Nanobody design against a RelE/ParE family toxin

The nanobody covers a surface formed by two helices and an adjacent strand of its target, a type II toxin-antitoxin system RelE/ParE family toxin from Synechococcales. Nothing here is measured in a laboratory: structures and outcomes alike are computed predictions.

Target sequence: MTLPEVRFLPEALEELLETQRWYGMCEPALANDFAQTVASAVERIRHSPQSFPLIHGRIRRLVLSRFPYAIYFREQGAEILVIALHGRQDPRRWQRRS

Starting nanobody: QVQLVESGGGLVQAGGSLRLSCAASGFTSPILYMAWYRQAPGKEREWVAAIYTRDGDIKYADSVKGRFTISRDNAKNTVYLQMNSLKPEDTAVYYCYVISSSIYWGQGTQVTVSA

Numbering is sequential along each chain, not by an antibody scheme. Initially, CDR1 and CDR2 meet the target helix bearing L13, E14, L17, Q20 and R21. CDR3 reaches the target strand at V6 and F8, and the framework rests on the other helix at N32 and A39. Each design edits the parent, the best nanobody so far, and is compared with it.

(1) D57N in CDR2 and Y97N in CDR3 have a negative predicted effect. N57 packs on target R21, which the aspartate only grazes, while N97 gives up the tyrosine's light contact with target A35 and A39. Losing either the charge or the ring could be responsible. The starting nanobody remains the parent.

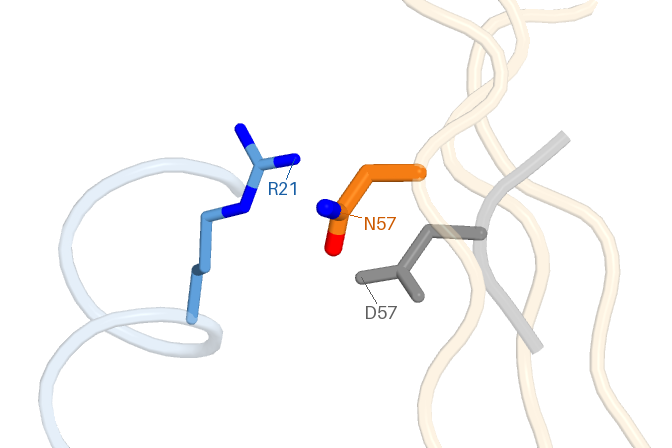
D57N beside target R21, with the old side chain gray, the new one orange and target residues blue. Each close-up shows one of several predicted models, with close polar atoms joined by dashes; a bond that most other predictions lack is treated as absent in the text.

(2) With Y33L in CDR1 and D57Q, the predicted effect is strongly negative. Leucine still packs on target L17 but loses the tyrosine's packing and hydrogen bond with Q20. Q57 gains a hydrogen bond to target R21, and the framework adds packing on A35 and P28, apparently without compensating. Neither edit is kept.

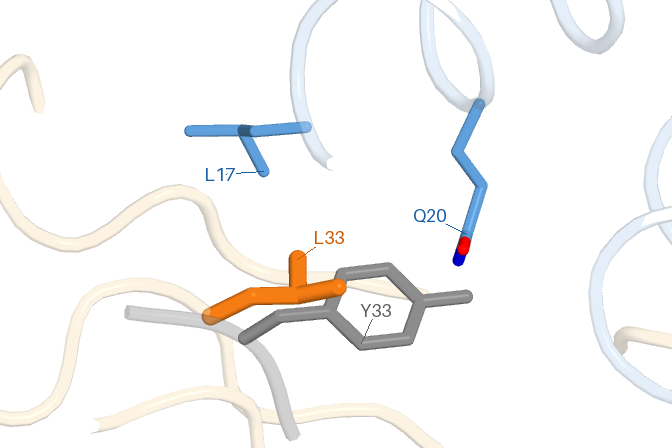
Y33L with target L17 and Q20.

(3) L32R in CDR1 and D55E in CDR2 give a positive predicted effect. Arginine gives up the leucine's contact with target L13, keeps L17 and forms a salt bridge with E14. The longer glutamate retains the salt bridge to target R21 and also packs against it. Binder W47 gains target P28, while binder Y33 leaves L17. Long side chains that combine charge pairing with packing plausibly suit this helix, though the credit cannot be divided. This design becomes the parent.

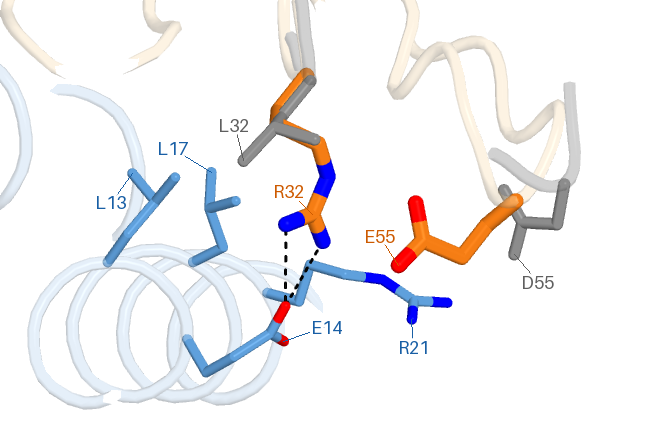
L32R and D55E with target L13, E14, L17 and R21.

(4) For Y52L in CDR2 with Y97S, the predicted effect is strongly negative. The parent's Y52 hydrogen-bonds to target Q20 and packs on R21, whereas Y97 is peripheral. Leucine cannot make that hydrogen bond, but with no reliable model of the new complex, this explanation is tentative. The parent stands.

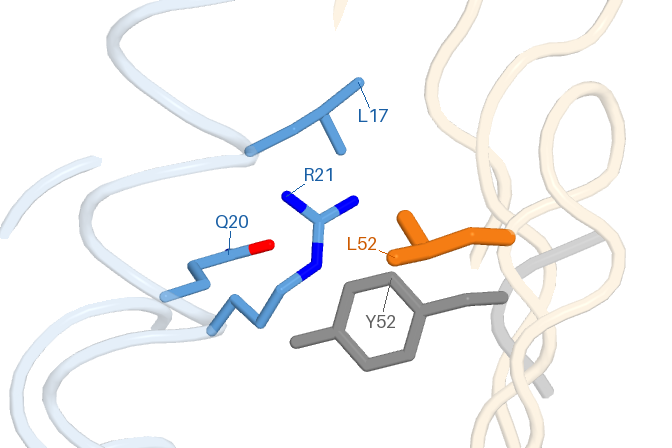
Y52L with target L17, Q20 and R21.

(5) The next design combines R32L, R54P and E55D, and its predicted effect is strongly negative. Both salt bridges to target E14 vanish: L32 returns to packing on L13 and L17, and P54 in CDR2 makes no lasting contact. D55 pairs with target R21 without packing on it, and binder Y52 loses its bond to Q20. Leaving E14 unpaired is a likely cost, and the edits are dropped.

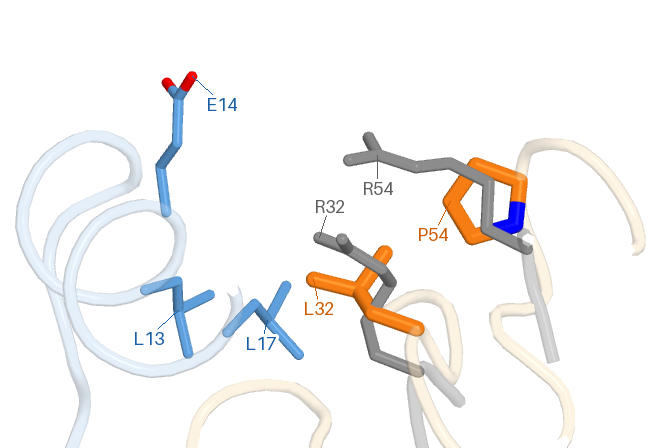
R32L and R54P with target L13, E14 and L17.

(6) A strongly negative predicted effect follows E55N with S102Q in CDR3. Asparagine removes the charge facing target R21, and glutamine replaces a small serine that hydrogen-bonds to the backbone of target V6. The variant cannot be placed on the target with confidence, so the cause is unresolved and the parent is retained.

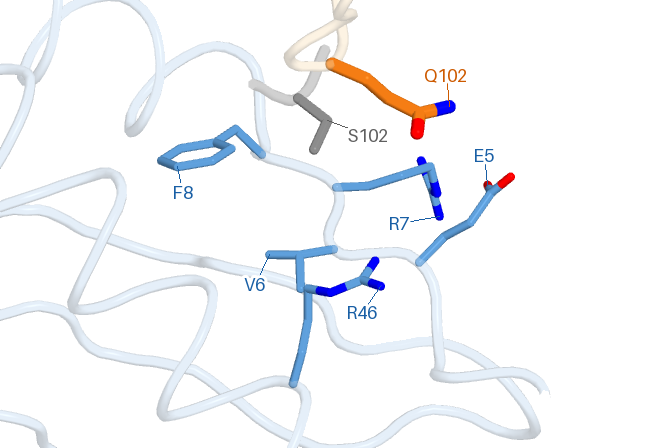
S102Q with target E5, V6, R7, F8 and R46.

(7) Y33K and D57N also have a strongly negative predicted effect. Lysine replaces ring packing on target Q20 with a hydrogen bond, and N57 loses the salt bridge that D57 makes with R21 in this parent. Although binder I103 gains target L16, binder Y37, Y52 and E55 each lose an interaction, suggesting a wider loosening. Both edits are discarded.

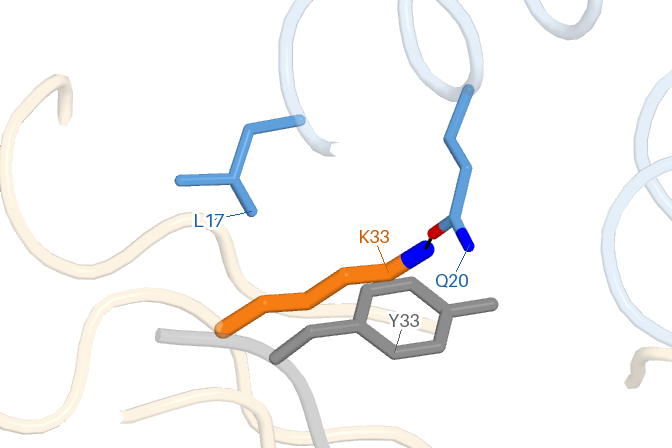
Y33K with target L17 and Q20.

(8) In CDR3, S102G and I103P produce a strongly negative predicted effect. Glycine loses the hydrogen bond to the backbone of target V6. Proline keeps target F8 but trades A39 for V42, while binder Y97 picks up A39. A flexible glycine beside a rigid proline may hold this segment poorly against the target strand. The parent is unchanged.

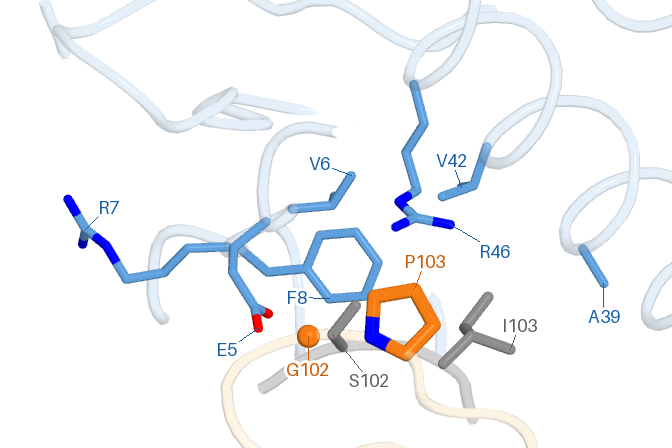
S102G and I103P with target V6, F8, A39, V42 and nearby residues.

(9) When D57Q joins S101N and Y104K in CDR3, the predicted effect is positive. Lysine turns the tyrosine's hydrogen bond with target E5 into a salt bridge, and N101 preserves the backbone-to-backbone hydrogen bond with F8. Q57 gives up the salt bridge to target R21, and binder S102 loses its bond to V6. The new charge pair is a plausible source of the gain, although no design isolates it. All three edits pass into the new parent.

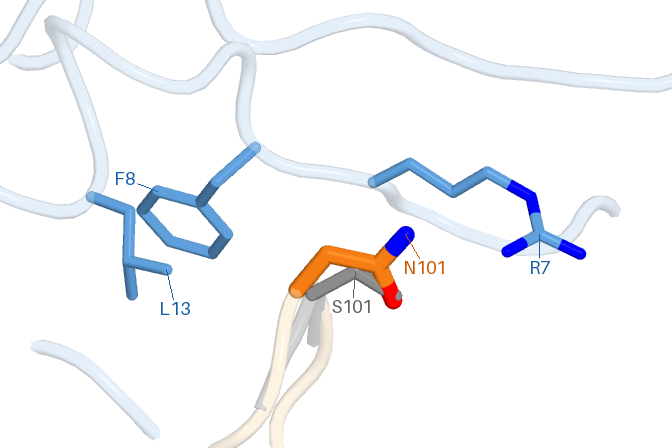
S101N with target R7, F8 and L13.

(10) S102N with I103V has a negative predicted effect. Asparagine restores a hydrogen bond to the backbone of target V6 and packs there, but the shorter valine leaves F8, touching A39 and V42. The framework shifts toward target N32, bringing binder E44 near the like-charged target D33, and binder Y52 and E55 lose interactions with Q20 and R21. These costs seem to outweigh the gain, and neither edit is kept.

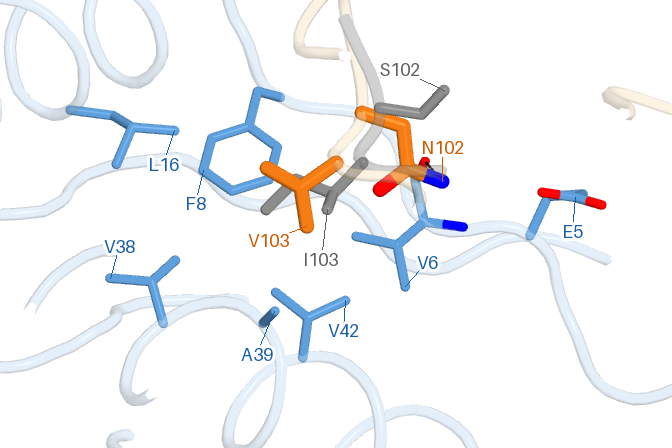
S102N and I103V with target V6, F8, A39, V42 and nearby residues.

(11) The predicted effect of Y52I, Y97Q and S102T is strongly negative. No dependable arrangement of the complex emerges. Of the replaced residues, only Y52 makes substantial contact in the parent, with target Q20 and R21, so its loss is the natural suspect. As in design 4, however, Y97 changes too. The parent stays.

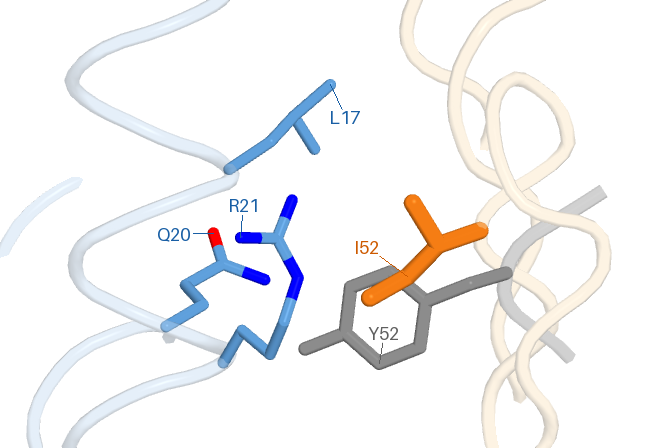
Y52I with target L17, Q20 and R21.

(12) Together, R32K, Y52W and E55D give a strongly negative predicted effect. Both charges and an aromatic ring are preserved, but the side chains that meet target E14, Q20 and R21 change in reach and shape. Precise geometry may therefore matter, though the modelled placement is too uncertain to show how. The edits are set aside.

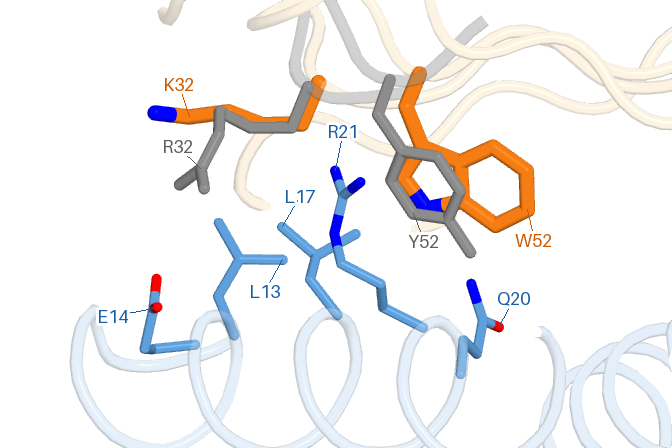
R32K and Y52W with target L13, E14, L17, Q20 and R21.

(13) With R32M and the CDR3 edits I99Y and I103T, the predicted effect is again strongly negative. Methionine cannot form a salt bridge with target E14, tyrosine adds bulk where I99 packs on L16 and L17, and threonine brings a hydroxyl to the nonpolar F8 and A39. Any could contribute, since no credible complex is predicted. None is carried forward.

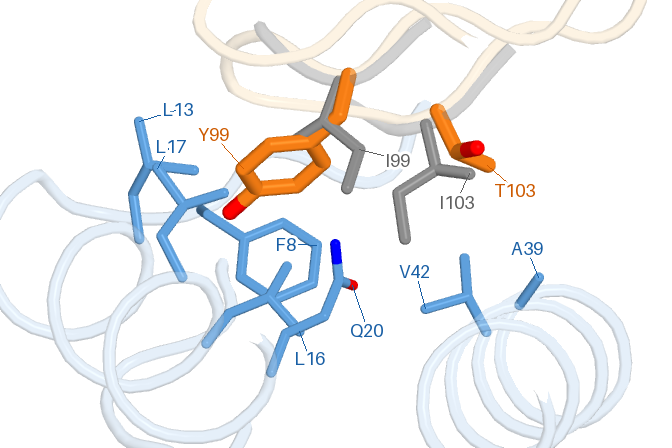
I99Y and I103T, laid onto the parent's pose, with target F8, L16, L17, A39 and nearby residues.

(14) Y33P, S102Y and I103F yield a strongly negative predicted effect. Proline removes the ring that lies on target Q20, and two new aromatic side chains may crowd the strand around V6 and F8. This remains conjecture, because the variant finds no well-defined position on the target. The parent holds.

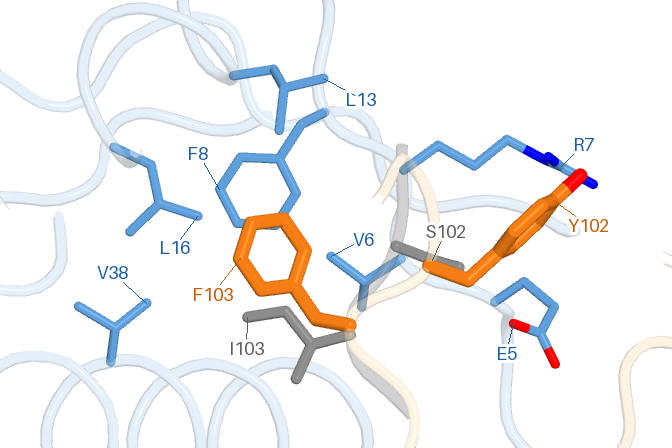
S102Y and I103F, laid onto the parent's pose, with target V6, F8, L16 and nearby residues.

(15) For R32S and Q57E, the predicted effect is strongly negative. Serine loses the salt bridge to target E14 and only brushes L13 and L17. E57 gains a salt bridge with target R21, while binder E55 stops packing there. Another acid beside R21 apparently cannot make up for the missing arginine, and both edits are dropped.

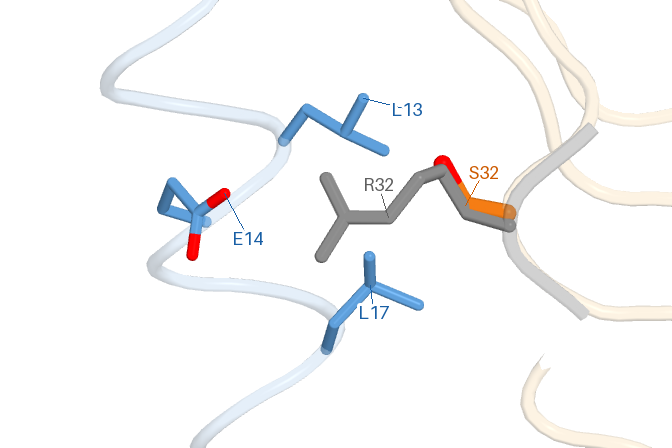
R32S with target L13, E14 and L17.

(16) A design carrying R32P and I99L has a strongly negative predicted effect. Proline retains packing on target L17 but cannot pair with E14. L99 adds target L13 to the isoleucine's contacts with L16 and L17, and binder E55 again loses its packing on R21. Broader hydrophobic contact does not seem to offset these losses, so the parent is kept.

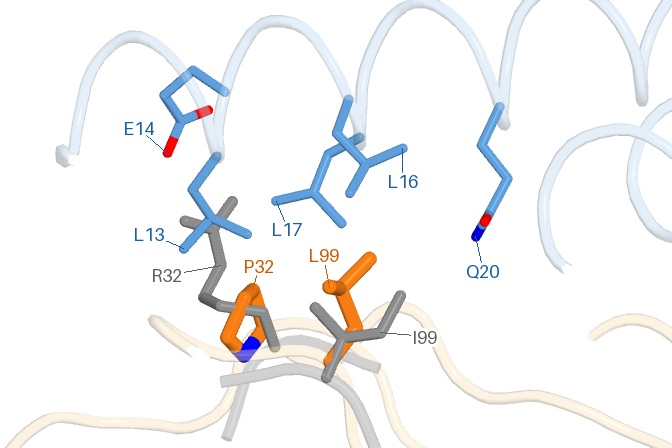
R32P and I99L with target L13, E14, L16, L17 and Q20.

(17) R32L, R54G and N101S have a strongly negative predicted effect, and the complex is not modelled with confidence. Serine at 101 bonds to target F8 in earlier parents, so the likelier cause is removal of both arginines that pair with target E14, echoing design 5. These edits are not adopted.

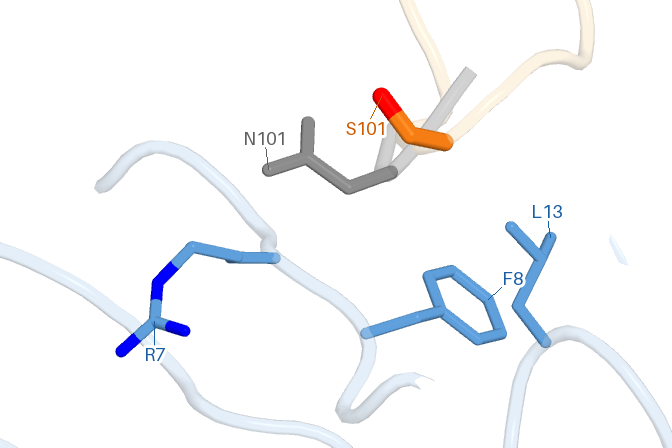
N101S with target R7, F8 and L13.

The best nanobody overall is design 9, carrying L32R, D55E, D57Q, S101N and Y104K. Its interface is modelled with confidence, and its predicted improvement over the start is large.

Final nanobody: QVQLVESGGGLVQAGGSLRLSCAASGFTSPIRYMAWYRQAPGKEREWVAAIYTREGQIKYADSVKGRFTISRDNAKNTVYLQMNSLKPEDTAVYYCYVISNSIKWGQGTQVTVSA

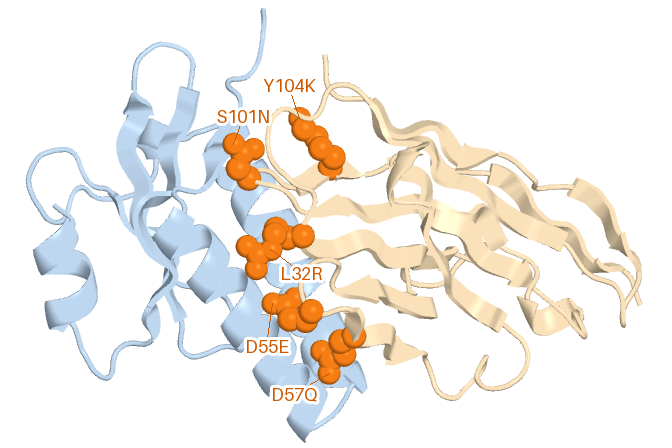
The final complex, with the target pale blue, the binder pale orange and side chains that differ from the start as orange spheres.

Because edits always come in groups, each positional preference is an inference. The predictions favor long, complementary charged side chains: binder R32 and R54 against target E14, E55 against R21, and K104 against E5. Between these, they favor tyrosines at binder 33 and 52 on target Q20 and R21, and isoleucines at binder 99 and 103 on the hydrophobic surface of target L16, L17, F8 and A39. The backbone of binder 101 bonds to target F8, while framework Y37, R45 and W47 hold target P28, N32 and Q36. The predictions argue against leaving target E14 unpaired, replacing binder Y33 or Y52, altering the size or shape of binder I103, or sacrificing these contacts for an extra bond from binder 57 or 102.